# Side-chain swaps in an antibody Fv modelled against Abl-interactor 2a

Target, Abl-interactor 2a: MAELQMLLEEEIPAGRRALLDSYHNLDRVAEYCENNYIQAADKQRALEETKAYTTQSLASVAYLINTLANNVLQMLDIQASQLRLECYFCKLA

Starting Fv: VH: QVQLVESGGGLVKPGGSLRLSCVSSGFDFFPAIMSWVRQAPGGGLEWVANIDILANLIYYVDSVKGRFTSSRDNTKNSLFLQLNSLRAEDTGIYYCTRSGPFDLNWGQGTLVTVSS VL: DVVLTQSPLSLPVILGQPASISCRSSQSLVDFDGNSALNWFQQRPGQSPRRLIYKASERASGVPERFSGSGSGTDFTLEISRVEAEDVGIYYCMQSIGNLSTFGQGTKVEIK

The site lay on target helices, along Ala18 to Tyr32 and Arg45 to Leu64, and the starting Fv met it through the heavy-chain loops. CDR-H1 lay against target residues including Val29, Tyr32 and Tyr53, CDR-H2 gathered around target Ser60, and CDR-H3 covered the charged patch of target Arg45, Glu48 and Glu49.

All structures and binding changes were computed by a structure prediction model, and none was measured. Residues are numbered sequentially along each chain, not by an antibody scheme. Each variant was made from and compared with the current lead, initially the starting Fv.

## Light-chain S101G

By the model's reckoning, the S101G variant bound as well as the current lead. Neither serine nor glycine at this CDR-L3 position made lasting contact with the target, so removing the side chain apparently cost the interface nothing. The swap was not kept.

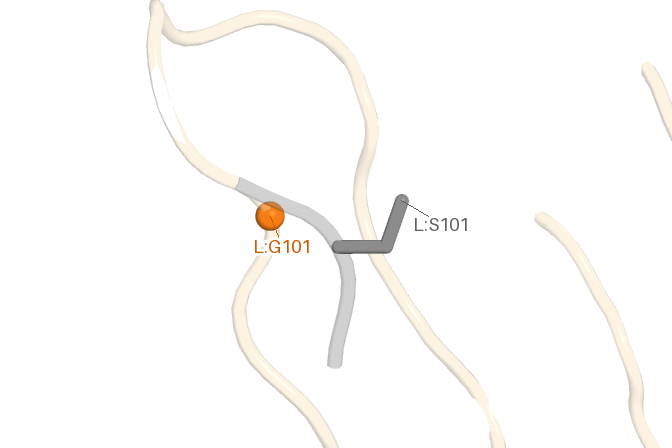
Light-chain S101G, with the old side chain in gray and the new in orange; target residues, otherwise blue, are too distant to be drawn. The close-ups each come from a single predicted structure, whose polar contacts are dashed; the description keeps to bonds found in a majority of the models.

## Heavy-chain P31Q

P31Q tended to worsen predicted binding and was dropped. Like the proline, heavy-chain Gln31 rested against target Tyr32 and Tyr53, and it added a backbone hydrogen bond to target Gln56. However, the Fv shifted: heavy-chain Phe30 left target Asn25, and heavy-chain Leu54 exchanged target Leu26 and Ser57 for Ser22. The rigid proline may help set how CDR-H1 sits on the helices.

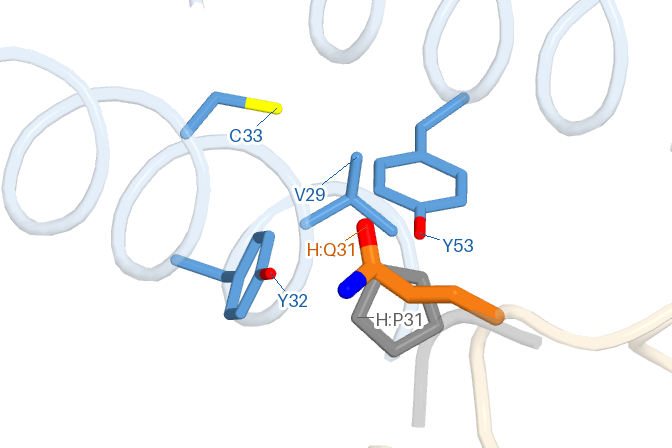
Heavy-chain P31Q beside target Val29, Tyr32, Cys33 and Tyr53.

## Heavy-chain L57W

Given L57W, the variant was expected to equal the current lead in binding. Leucine and tryptophan at this CDR-H2 position both lay against target Tyr63. The larger ring found no further partner, and leucine stayed.

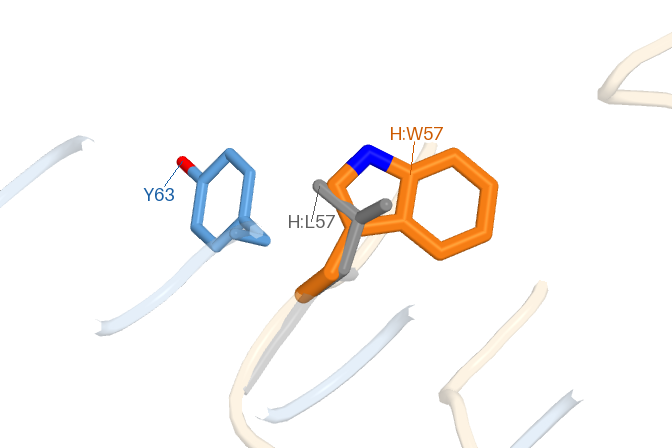
Heavy-chain L57W beside target Tyr63.

## Heavy-chain F102Y

Modelled engagement of the target persisted unchanged with F102Y. Heavy-chain Phe102, in CDR-H3, lay across target Arg45, Glu48 and Glu49, and tyrosine did the same. Its hydroxyl gained no hydrogen bond despite the polar surroundings, and the swap was not adopted.

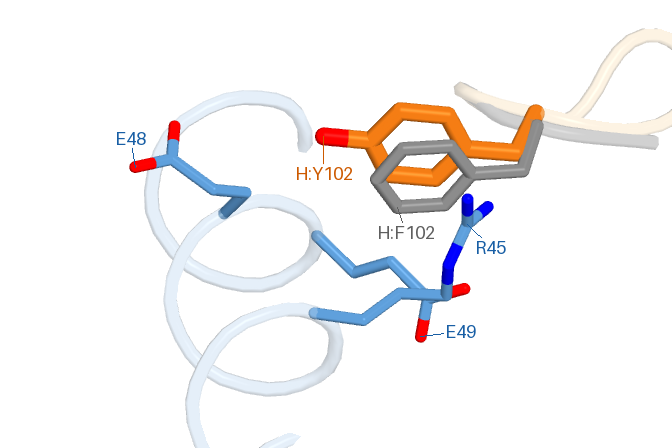
Heavy-chain F102Y with target Arg45, Glu48 and Glu49.

## Heavy-chain F30Q

In silico, the F30Q variant's affinity was on par with the current lead. The ring of heavy-chain Phe30, in CDR-H1, nestled against target Asn25, Arg28 and Val29, whereas glutamine only grazed them. The contacts did not explain why the looser fit carried no penalty. Phenylalanine was retained.

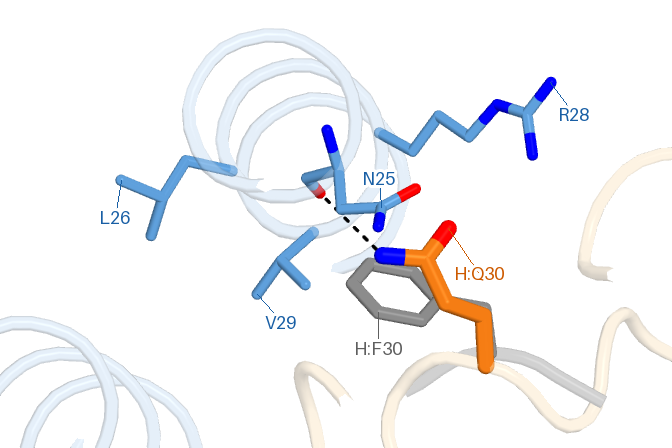
Heavy-chain F30Q with target Asn25, Leu26, Arg28 and Val29.

## Heavy-chain D52L

The model judged the D52L variant a weaker binder than the current lead. Heavy-chain Asp52, in CDR-H2, hydrogen-bonded to target Ser60, which a leucine side chain cannot do. Nearby, heavy-chain Asn56 lost its hydrogen bonds to target Ser22 and Ser60 and its contact with Leu64.

New contacts, from heavy-chain Asp28 to target Tyr32 and from heavy-chain Leu57 to target Ser60, apparently could not replace this polar network. The swap was discarded.

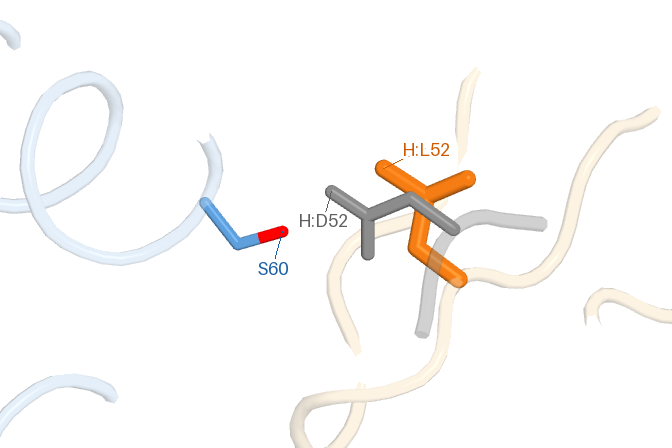
Heavy-chain D52L beside target Ser60.

## Heavy-chain N56S

N56S tended to weaken computed binding and was set aside. The amide of heavy-chain Asn56 linked target Ser22 and Ser60 by hydrogen bonds, and the residue also leaned on target Leu64. Serine merely brushed target Ala18, Ser22 and Leu64. Although polar, it was probably too short to span the two helical stretches.

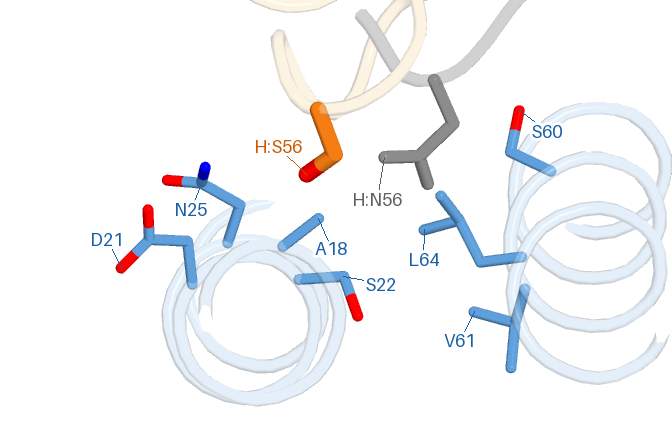
Heavy-chain N56S among target residues including Ala18, Ser22, Ser60 and Leu64.

## Heavy-chain F102L

With F102L, the Fv was expected to match the current lead in binding. Leucine held on to target Arg45 and Glu49 but not Glu48, and heavy-chain Ile33 lost contact with target Gln56. An aromatic ring thus seemed dispensable here, though the swap offered no gain and was not kept.

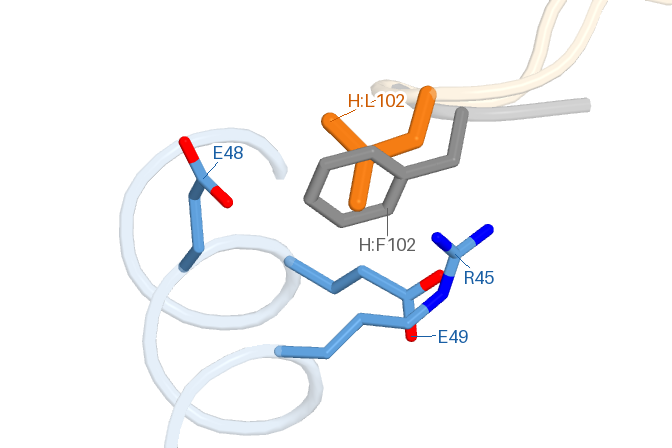
Heavy-chain F102L with target Arg45, Glu48 and Glu49.

## Heavy-chain F102M

Predicted engagement held steady with F102M. Methionine covered target Arg45, Glu48 and Glu49 as phenylalanine had, while heavy-chain Ile33 again parted from target Gln56. The charged residues of this patch have hydrocarbon stems, which may accept various large uncharged partners. The current lead stood.

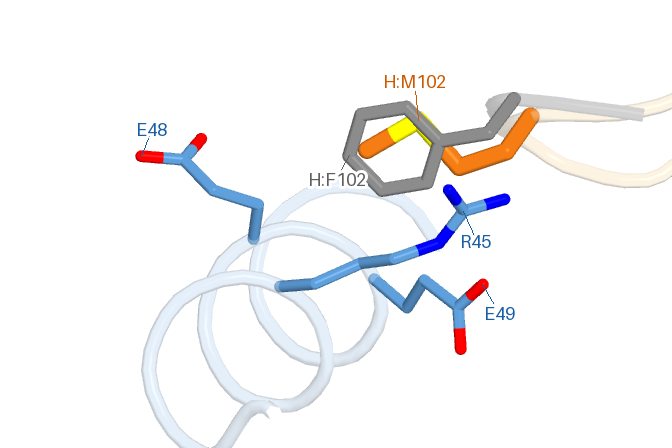
Heavy-chain F102M with target Arg45, Glu48 and Glu49.

## Heavy-chain D52E

In silico, the D52E variant's affinity declined relative to the current lead. Glutamate preserved the charge and the hydrogen bond to target Ser60. Yet heavy-chain Asn56 lost its bonds to target Ser22 and Ser60, and heavy-chain Phe30 left target Asn25. Hydrogen bonds gained by heavy-chain Asp28 with target Tyr32, and by heavy-chain Leu54 with target Asn25 through the backbone, did not compensate.

Both replacements of heavy-chain Asp52 disturbed Asn56 in the same loop, suggesting that the short aspartate lets its neighbour sit in place. Aspartate stayed.

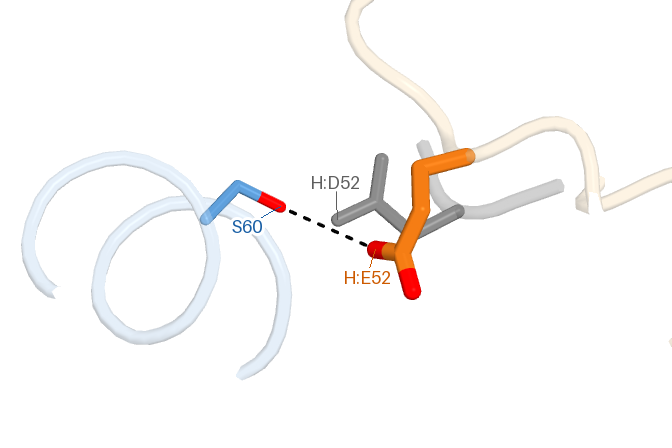
Heavy-chain D52E beside target Ser60.

## Heavy-chain F30I

By the model's estimate, the F30I variant was as good a binder as the current lead. Isoleucine gave up the ring's contacts with target Asn25, Arg28 and Val29 and only skimmed Tyr32. Heavy-chain Pro31 picked up target Val29, perhaps offsetting part of the loss. The swap was not carried forward.

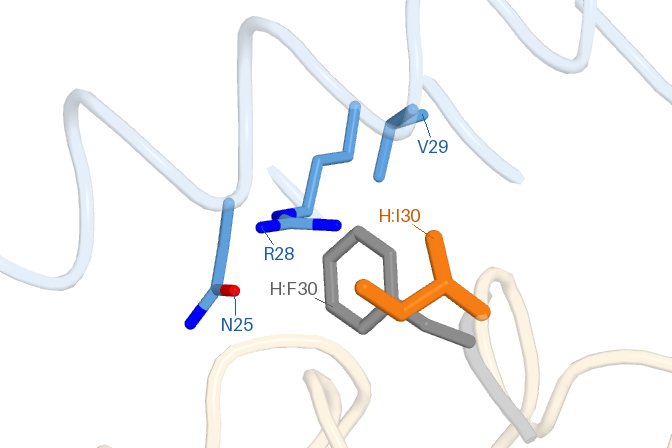
Heavy-chain F30I with target Asn25, Arg28 and Val29.

## Heavy-chain F102E

F102E tended to worsen modelled binding and was rejected. Glutamate traded broad coverage of target Arg45, Glu48 and Glu49 for a salt bridge to Arg45, and heavy-chain Pro31 gained a backbone hydrogen bond to target Tyr53. Lost packing and repulsion from the target glutamates plausibly outweighed these additions.

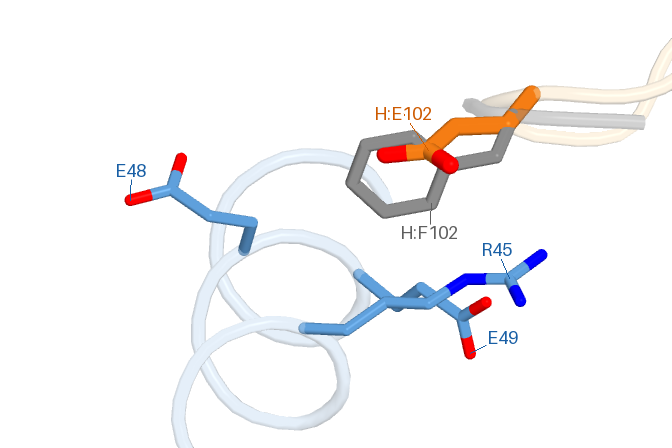
Heavy-chain F102E with target Arg45, Glu48 and Glu49.

## Heavy-chain F102K

Given F102K, the variant was expected to fall short of the current lead in binding. Lysine paired with neither target glutamate and made only glancing contact with target Arg45. Heavy-chain Pro101 lost target Ala52, although heavy-chain Pro31 gained the backbone bond to target Tyr53. Since both charges fared poorly, this patch appeared to reward coverage over charge pairing. Phenylalanine remained.

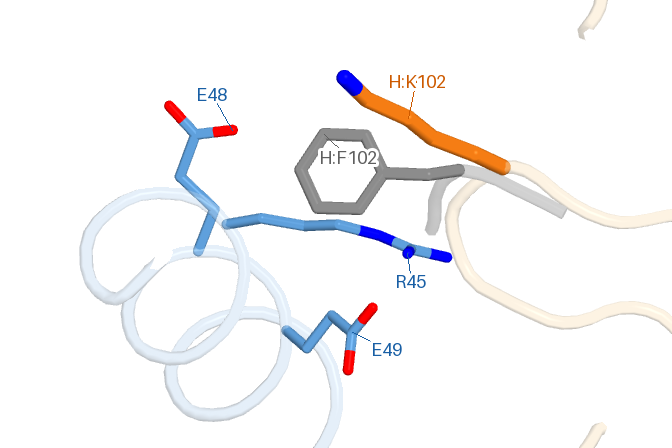
Heavy-chain F102K with target Arg45, Glu48 and Glu49.

## Heavy-chain L57G

Predicted engagement intensified with L57G, and this variant became the current lead. Glycine surrendered most of leucine's contact with target Tyr63. Meanwhile, heavy-chain Asp52 settled against target Ser60, and heavy-chain Asp28 met target Tyr32.

Tryptophan had been neutral here, so bulk against target Tyr63 seemed to earn little. Glycine allows backbone angles that other residues disfavor, and it may have let CDR-H2 seat more closely.

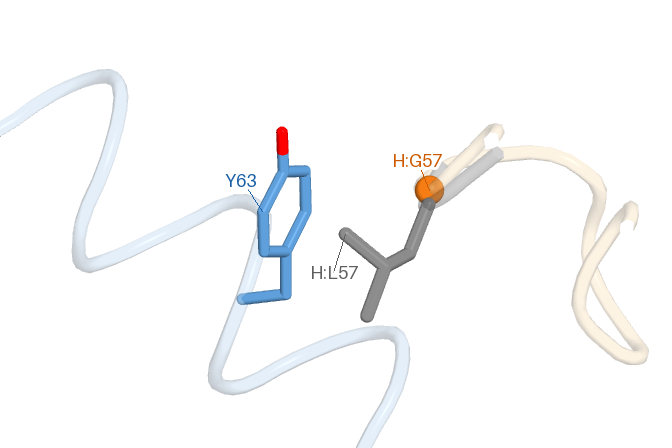
Heavy-chain L57G beside target Tyr63.

## Heavy-chain N56T

The N56T variant's computed affinity fell below that of the current lead. Threonine kept a hydrogen bond to target Ser22 and lay against Ala18, Asp21 and Ser22, but no longer reached Ser60 or Leu64. Heavy-chain Leu54 gained a backbone bond to target Asn25, while light-chain Asp33 lost a salt bridge to target Lys51. Like serine, threonine seemed unable to bridge the site, and it was dropped.

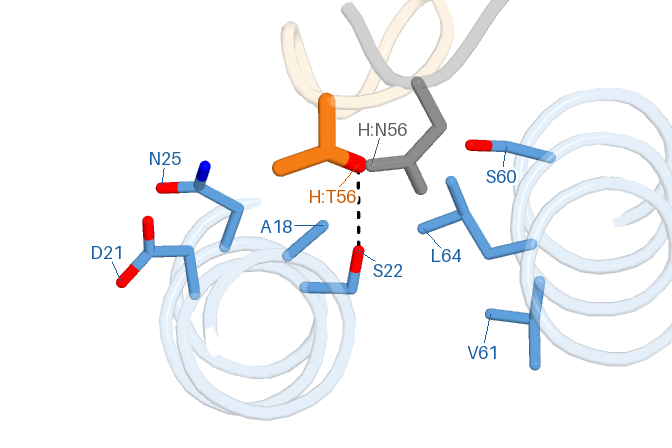
Heavy-chain N56T among target residues including Ala18, Asp21, Ser22, Ser60 and Leu64.

## Heavy-chain G100R

By the model's reckoning, the G100R variant was a stronger binder than the current lead, which it replaced. Heavy-chain Gly100, in CDR-H3, had no persistent partner, whereas arginine reached target Tyr32 with a hydrogen bond. Heavy-chain Pro31 gained the backbone bond to target Tyr53, while heavy-chain Asp28 left target Tyr32 and heavy-chain Ile53 left target Ser57.

That backbone bond had also appeared in variants predicted to be weaker, so the arginine's own contact was the likelier source of the gain.

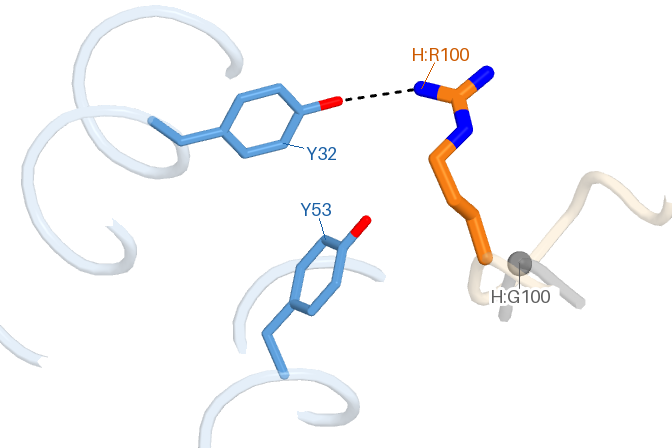
Heavy-chain G100R with target Tyr32 and Tyr53.

## Heavy-chain F30A

F30A worsened predicted binding sharply and was discarded. Of the ring's partners, target Asn25, Arg28 and Val29, alanine kept only a faint contact with Arg28. The rest of CDR-H1 changed partners: heavy-chain Pro31 lost target Tyr53 and gained Val29, heavy-chain Ile33 moved from target Gln56 to Tyr53, and heavy-chain Asp28 formed a salt bridge with target Arg28.

Glutamine and isoleucine had been tolerated with little direct contact, so bulk here may support the loop's placement. Those swaps were made in an earlier lead, however, which limits the comparison.

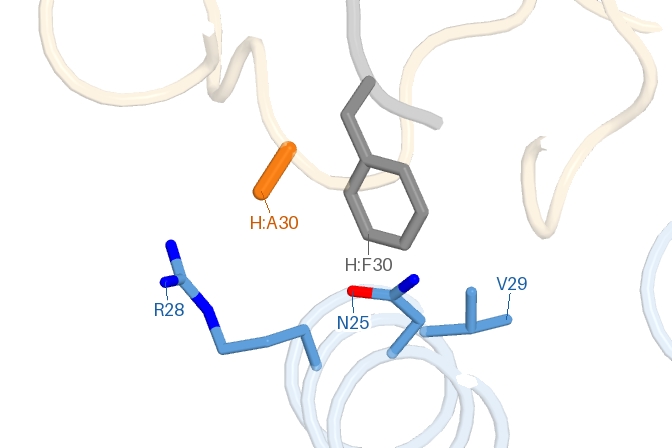
Heavy-chain F30A with target Asn25, Arg28 and Val29.

## Heavy-chain L54I

Given L54I, the variant was expected to fall far short of the current lead in binding. Heavy-chain Leu54 fitted among target Asn25, Leu26, Ser57 and Ser60. Isoleucine lost target Ser57, kept the others and added a backbone hydrogen bond to target Asn25. Heavy-chain Asn56 also lost its bond to target Ser22, and heavy-chain Ile33 left target Gln56.

The two side chains are isomers, so shape was the probable cause, with a branch next to the backbone fitting poorly between the helices. Leucine stayed.

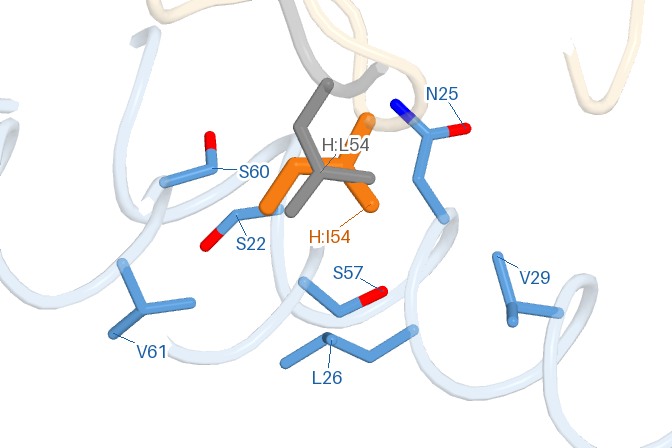
Heavy-chain L54I among target residues including Ser22, Asn25, Leu26, Ser57 and Ser60.

## The final design and what the predictions favor

The best design was heavy-chain L57G+G100R: VH: QVQLVESGGGLVKPGGSLRLSCVSSGFDFFPAIMSWVRQAPGGGLEWVANIDILANGIYYVDSVKGRFTSSRDNTKNSLFLQLNSLRAEDTGIYYCTRSRPFDLNWGQGTLVTVSS VL: DVVLTQSPLSLPVILGQPASISCRSSQSLVDFDGNSALNWFQQRPGQSPRRLIYKASERASGVPERFSGSGSGTDFTLEISRVEAEDVGIYYCMQSIGNLSTFGQGTKVEIK

It was predicted to bind far better than the starting Fv, with moderate confidence in the modelled interface. In that complex, heavy-chain Tyr59 lay against target Tyr63, and light-chain Tyr54, a framework residue, hydrogen-bonded to target Arg45.

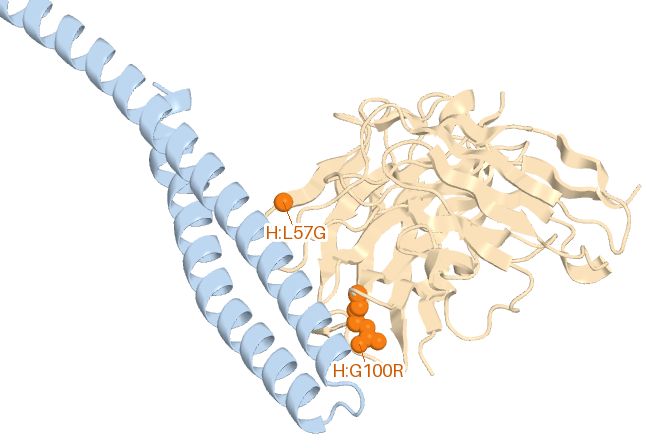
The final complex, with the target in pale blue, the Fv in pale orange and the side chains changed by heavy-chain L57G+G100R as orange spheres.

Against this target, the predictions favor a closely fitted CDR-H2. Heavy-chain Asp52 and Asn56 supply the hydrogen bonds around target Ser60 and Ser22, heavy-chain Leu54 fills the space between the helices, and glycine is preferred at heavy-chain position 57. In CDR-H1, they favor heavy-chain Pro31 against target Tyr32 and Tyr53, with a sizeable side chain at heavy-chain position 30. In CDR-H3, they favor heavy-chain Arg100 reaching target Tyr32, and a large uncharged residue at heavy-chain position 102 over target Arg45 and Glu49.

On the heavy chain, they disfavor either charge at 102, alanine at 30, glutamine at 31, and even conservative changes of length or branching at 52, 54 and 56. A new hydrogen bond or salt bridge was seldom predicted to help when it displaced the surrounding fit.